Target, peptide deformylase from Actinomycetes: MRQSSIPGAHGRVRPLTLHGDPLLHTPCAEVTDFGPELARLVEDLFATMYAAQGVGLAANQVGESLRVFVYDCPDDENVRHVGHVINPRLAEKDGVVIRGPEGCLSLPGLEAGTERHDHAVVEGFTMTGDPVTVHGTGFFARCLQHECDHLEGRIYADHLTGWRHRKLMRQVARASWNP

Starting minibinder: EFDFESKYETSEELFNGLMFYMVDYLEDKGLASFPNEELLEKIMKERYSELSSITSSEQANALIKEVLDEVESQ

This is the structural model for those sequences.
């Protein structure tokens, strides 16, 4: 029997970066140090993601301008995908464009129909420096595209146009978490 | 059903509330699109002067029905 590790079990829940913070709109820096501080960040991201009941979390959402994200996300067949990616690159984004509900832990309680491709491939590294390729379909493809956007300083609101974007921005302006 | 509760102090506030409601309605019906949102906005702008006369949910929903029927008839 292999002993399994529980993602985030040794992590600290960190404050979420909320909409309005310039960090969410600034491209993140590449990770160059694959040491213990990176491993701690990954654990903190998992712990924070679970505490907030999310399916993905990028490092700049906890105040770290580094190209790191974690995920624990089902696909449309309810297969659970769990992992992390360092220095991710969205290598493929294709398939059918689906408009589906999308929310963000940095815009708490808000959601909008957002168009995403239903297939995505992310390439990058694990925190130990090994190459990794992550294939996503359906809802998991949405998650991968969402997290890669964060690391480029973009949020799902940037994909909205017209009155749907206006409605979301009004909700942001009136949200109790946005003083 | 649109819920008018006298929370709209200006015609502009009511216009925006009605627009948000009707865009949500179109999305729920699978009819949300940029052309439909443009048509909706055009019709609502043409009828803007009617908004000052709306004082009840019944009046607001009557306007909504007429506007959405026009959008869906294209």
């Amino acid at each position: 029997m292999r002993q399994s590790s529980i993602p985030g079990a040794h992590g600290r829940v960190r404050p979420l970066t909320l909409h309005g913070d310039p960090l969410l709109h600034t491209p993140c820096a590449e990770v160059t140090d694959f040491g213990p501080e990176l491993a701690r960040l990954v654990e903190d991201l998992f712990a924070t993601m679970y505490a907030a009941q999310g399916v993905g979390l990028a490092a700049n959402q906890v105040g770290e301008s580094l190209r790191v994200f974690v995920y624990d996300c089902p696909d449309d067949e309810n297969v659970r995908h769990v992992g992390h990616v360092i220095n991710p690159r969205l290598a493929e984004k294709d398939g059918v464009v689906i408009r589906g509900p999308e929310g963000c832990l940095s815009l708490p309680g808000l959601e909008a129909g957002t168009e995403r491709h239903d297939h995505a491939v992310v390439e990058g590294f694990t925190m130990t420096g090994d190459p990794v390729t992550v294939h996503g379909t359906g809802f998991f493809a949405r998650c991968l595209q969402h997290e890669c956007d964060h690391l480029e300083g973009r949020i799902y609101a940037d994909h909205l146009t017209g009155w749907r974007h206006r409605k979301l921005m009004r909700q942001v302006a009136r949200a109790s978490w946005n003083p | 059903e649109f819920d008018f509760e006298s929370k709209y102090e200006t015609s502009e506030e009511l216009f925006n509330g009605l627009m948000f409601y009707m865009v949500d309605y179109l999305e729920d019906k699978g009819l949300a699109s940029f052309p439909n949102e443009e048509l909706l906005e055009k019709i609502m702008k043409e009828r803007y002067s009617e908004l000052s006369s709306i004082t009840s949910s019944e009046q607001a929903n009557a306007l909504i029905k007429e506007v959405l029927d026009e959008v869906e008839s294209q």

All structures here were computed, and each effect on binding is a prediction drawn from the modelled interface, not a measurement.

## Trial 1: E37->Q

The swap E37->Q, in the binder's second helix, left predicted binding about the same. The glutamate had only grazed the target's G162, W163 and R164. Glutamine, similar in size but uncharged, hydrogen-bonded to the W163 backbone and lay against R164, while binder F34 picked up contact with target T161 and G162. These additions brought no clear benefit, so the starting design remained the reference, the best design so far and the basis for the next swap.

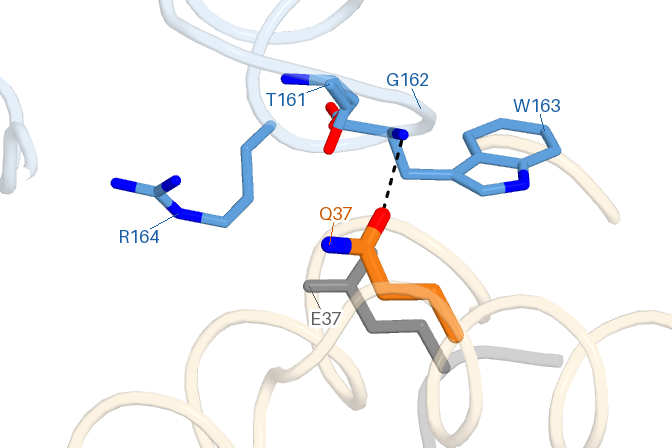
The E37->Q swap near target T161, G162, W163 and R164, with the old side chain in gray, the new one in orange and target residues in blue. The close-ups each come from a single predicted structure, whose polar contacts are dashed; a bond that most other predictions lack is treated as absent in the text.

## Trial 2: E41->D

E41->D, also in the second helix, was predicted to weaken binding. In the reference, E41 packed against target W163, hydrogen-bonded to it and formed a salt bridge with target R166. The variant could not be placed reliably on the target. Aspartate keeps the negative charge but is one carbon shorter, which suggests that reach mattered here. The swap was dropped.

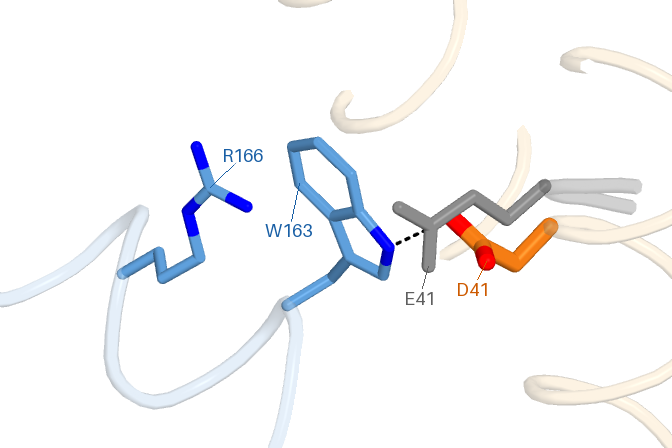
The E41->D swap beside target W163 and R166.

## Trial 3: A62->K

With A62->K in the third helix, the modelled interaction was essentially unchanged. Neither the alanine nor the lysine made steady contact with the target, so the added length and positive charge apparently had nothing to act on. The reference kept its alanine.

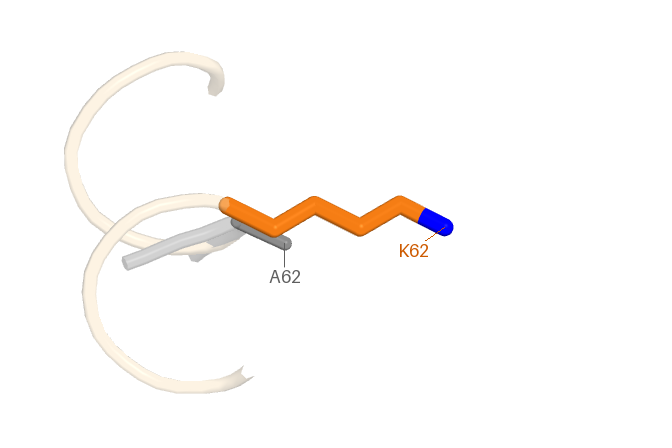
The A62->K swap, with no target residue near enough to be drawn.

## Trial 4: N16->Q

N16->Q, in the first helix, made no real difference to predicted binding. Asparagine rested against target W163, and glutamine did the same. Both carry an amide, and this contact seemed to tolerate the extra carbon without profiting from it. N16 stayed.

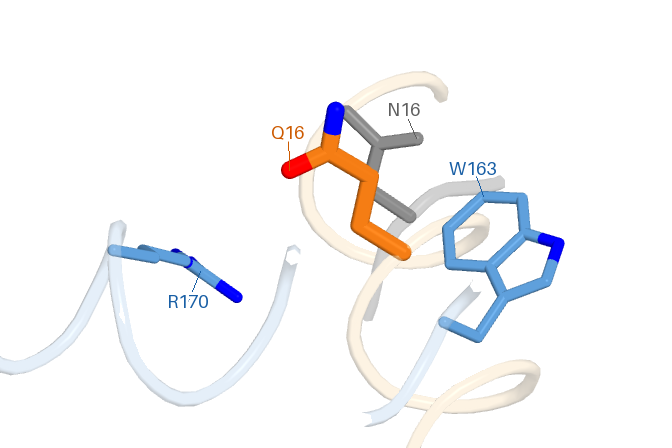
The N16->Q swap with target W163 and R170.

## Trial 5: F20->N

The modelled interaction got weaker with F20->N. This first-helix phenylalanine had lain against target W163, R166, K167 and R170. Arginine and lysine are charged at their tips, but their hydrocarbon stems offer a good surface for an aromatic ring. The small, polar asparagine probably could not cover that surface, and its binding position was uncertain. The swap was discarded.

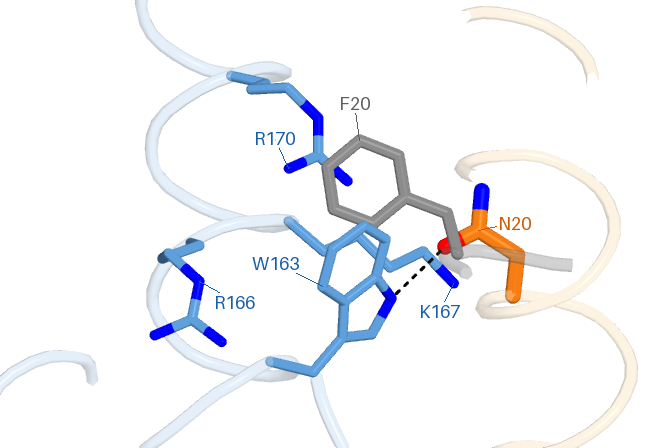
The F20->N swap among target W163, R166, K167 and R170.

## Trial 6: E41->R

E41->R gave a far poorer predicted binder. The glutamate's partners had been target W163 and R166, and with arginine no dependable arrangement of the complex emerged. Reversing the charge would remove the salt bridge and put a positive group beside R166, so repulsion plausibly explains why this cost more than shortening the side chain had. The reference was unchanged.

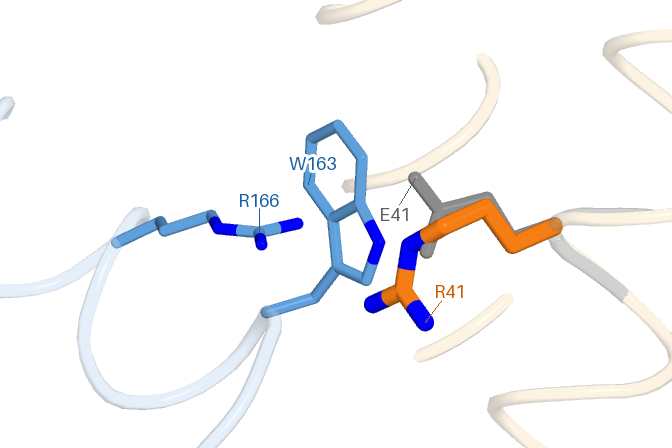
The E41->R variant laid onto the earlier design's pose, beside target W163 and R166.

## Trial 7: F20->I

F20->I was predicted to weaken binding, and was not kept. Where phenylalanine had spanned target W163, R166, K167 and R170, the isoleucine variant had no trustworthy placement. Isoleucine is hydrophobic, but smaller and branched close to the backbone. Together with the asparagine result, this suggested that the site needed the breadth of the ring as well as its nonpolar character.

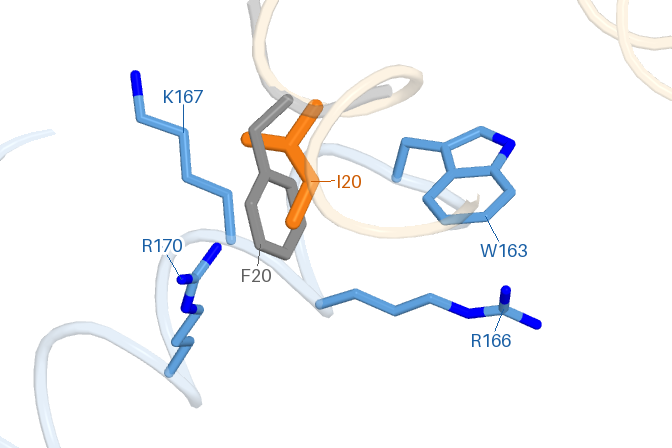
The F20->I swap among target W163, R166, K167 and R170.

## Trial 8: M19->Y

Swapping M19->Y in the first helix made the modelled interaction weaker. Methionine had packed against target W163, whereas the tyrosine variant's position was too uncertain for contacts to be read. A flexible methionine can mould itself to a tryptophan ring, and a bulkier, stiffer side chain may not have fitted the same space. M19 was retained.

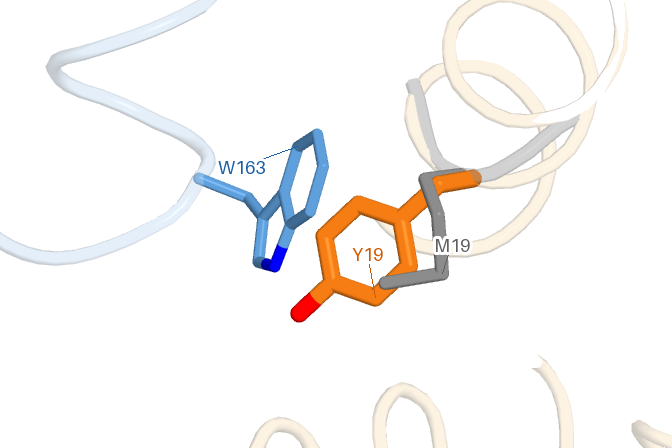
The M19->Y variant laid onto the earlier design's pose, next to target W163.

## Trial 9: M19->D

M19->D also produced a poorer predicted binder and was set aside. Again, methionine's contact with target W163 gave way to an uncertain complex. Aspartate is short and charged, a poor substitute for a nonpolar chain against a ring. Since both a larger aromatic and a small acid had lost ground, the position appeared to favor a pliable hydrophobic residue.

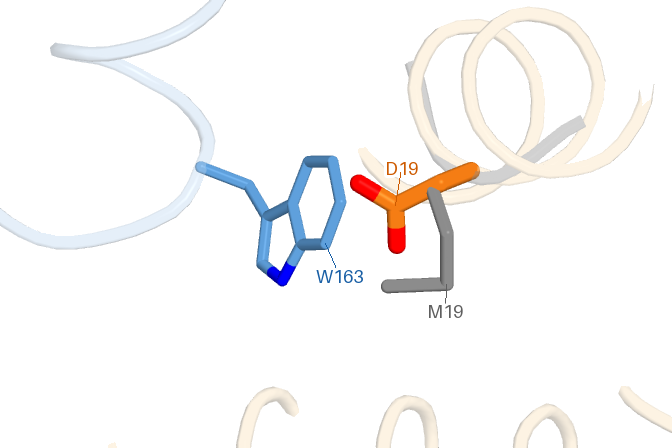
The M19->D variant laid onto the earlier design's pose, next to target W163.

## Trial 10: E37->P

Predicted binding weakened with E37->P. The glutamate had only brushed target G162, W163 and R164, and glutamine had replaced it harmlessly, so lost side-chain contacts were an unlikely cause. Proline lacks a backbone NH and restricts the chain's geometry. It may have disturbed the second helix, which also carries E41. The variant could not be positioned with confidence and went no further.

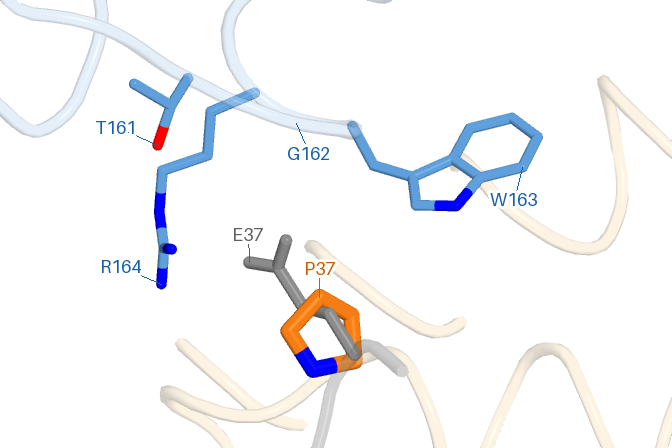
The E37->P swap near target T161, G162, W163 and R164.

## Trial 11: A32->E

A32->E, in a binder loop, was about as good a predicted binder as the reference. Alanine had hardly reached target R99, while the longer glutamate lay against it and formed a salt bridge. Elsewhere, binder D24 gained packing with target K167, and binder E37 a hydrogen bond to the W163 backbone. Exposed charges are already well served by water, which may be why pairing them brought no clear gain. The swap was not adopted.

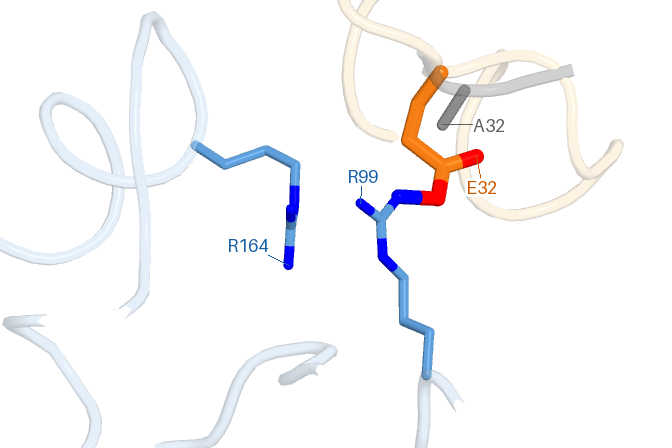
The A32->E swap with target R99 and R164.

## Trial 12: E9->K

The loop swap E9->K left the modelled interaction much as it was. Neither residue had a lasting contact with the target. Charge reversal had been costly at binder position 41, but here it apparently lay too far from the interface to matter. The starting design was still the reference.

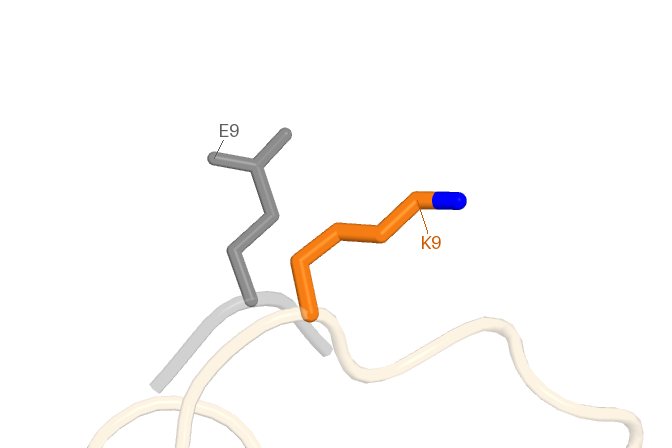
The E9->K swap, with no target residue near enough to be drawn.

## Trial 13: E41->I

E41->I was predicted to weaken binding. Isoleucine could in principle pack against target W163, but it could supply neither the glutamate's hydrogen bond to that residue nor its salt bridge with R166. The complex was again poorly defined, and E41 stayed. The replacements tried here together implied a need for both negative charge and sufficient length.

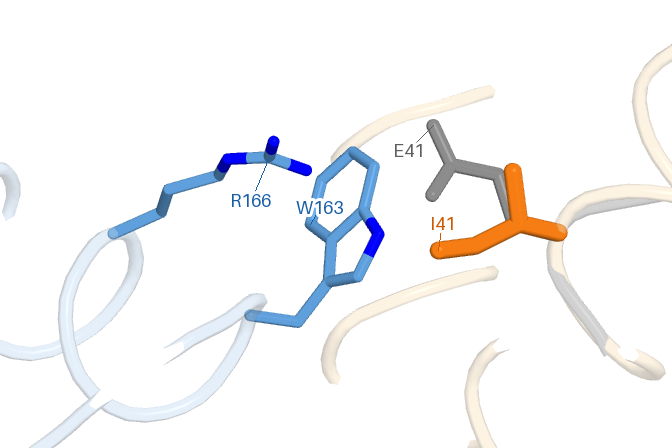
The E41->I variant laid onto the earlier design's pose, beside target W163 and R166.

## Trial 14: F15->Y

With F15->Y in the first helix, the modelled interaction got far stronger. Phenylalanine had packed against target W163, yet tyrosine only skimmed it, and the binder shifted on the target. Binder N16 traded its packing on W163 for a hydrogen bond to that residue's backbone and contact with G162. Binder V23 gained contact with target K167, and F20 left W163 while staying on R166, K167 and R170. Binder D24 lost its salt bridge with K167 and now paired with R170.

Tyrosine adds just a hydroxyl to the ring, and its own contacts did not explain the gain. The benefit probably came from the rearranged interface. This variant became the reference.

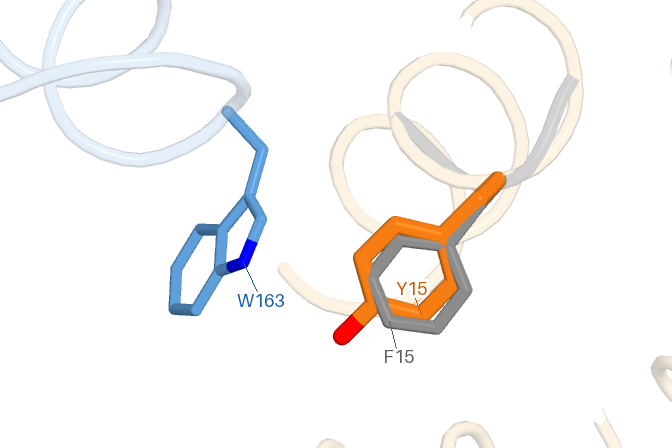
The F15->Y swap near target W163, with the old binder laid onto the new pose.

## Trial 15: D24->I

D24->I, made in the first helix of the Y15 design, was predicted to strengthen binding. Aspartate had formed a salt bridge with target R170. Isoleucine packed against that arginine instead, and binder E27, roughly a helical turn along, took over the salt bridge. R170 thus had both a nonpolar neighbor and a charged partner, a likely source of the gain. Isoleucine also generally suits a helix better than aspartate does. The design with Y15 and I24 became the reference.

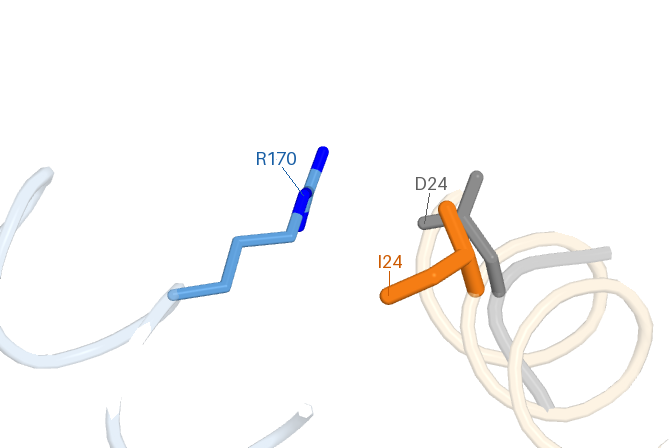
The D24->I swap beside target R170.

## Trial 16: F20->G

F20->G made this reference a poorer predicted binder. The ring had covered target R166, K167 and R170, whereas glycine, with no side chain, made only a glancing contact with W163. Lost packing was the likely cause, as with asparagine and isoleucine, and glycine may also have loosened the helix. F20 was kept.

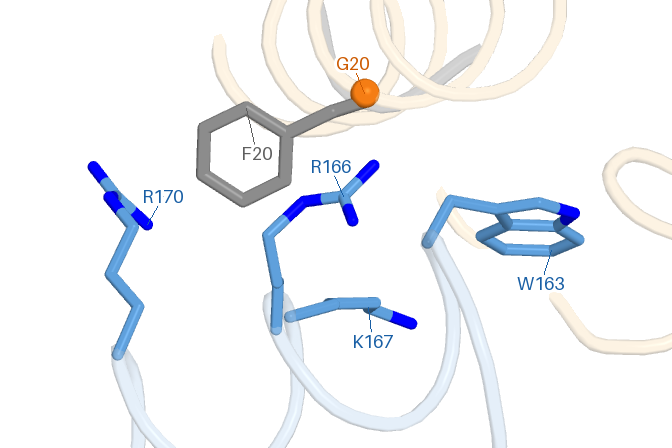
The F20->G swap among target W163, R166, K167 and R170.

## The final design and what the target favors

The best design carried F15->Y and D24->I. It was a far better predicted binder than the start, with a confidently modelled interface.

Final sequence: EFDFESKYETSEELYNGLMFYMVIYLEDKGLASFPNEELLEKIMKERYSELSSITSSEQANALIKEVLDEVESQ

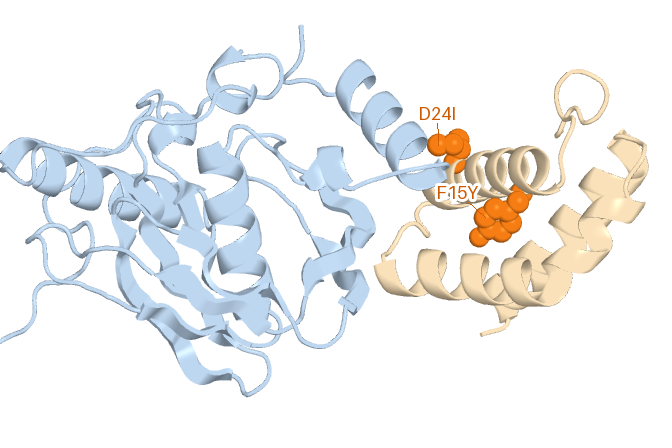
The whole final complex, with the target in pale blue, the binder in pale orange and the side chains that differ from the start as orange spheres.

The site combined a tryptophan with many positive charges, on the target's helical stretch from W163 to Q171 and around strand residue R99. On the binder's first helix, the predictions favored nonpolar cover for this surface: a flexible M19 against W163, a broad aromatic F20 across R166, K167 and R170, and a hydrophobic I24 on R170. V23 added packing against W163 and K167, though it was never varied. Tyrosine was preferred to phenylalanine at position 15, apparently through its effect on how the binder sat.

Polar binder residues complemented that packing. N16 hydrogen-bonded to the target's W163 backbone, and E27 paired with R170 and hydrogen-bonded to Q171. On the second helix, the predictions favored a long acidic side chain at position 41. It was tested only before the binder shifted, and in the final complex E41 still held W163 but bridged to R99 and R164. Binder E38 paired with those same arginines, E37 paired with K167, and F34 lay on target R99, G100, P101 and G113. Positions 27, 34 and 38 were never varied, so their importance was inferred from contacts alone.

The predictions argued against smaller residues at binder position 20, tyrosine or aspartate at 19, proline at 37, and a shorter, nonpolar or especially a positive side chain at 41. They offered no clear reward for changing charge away from the interface, or for the extra salt bridge from loop position 32.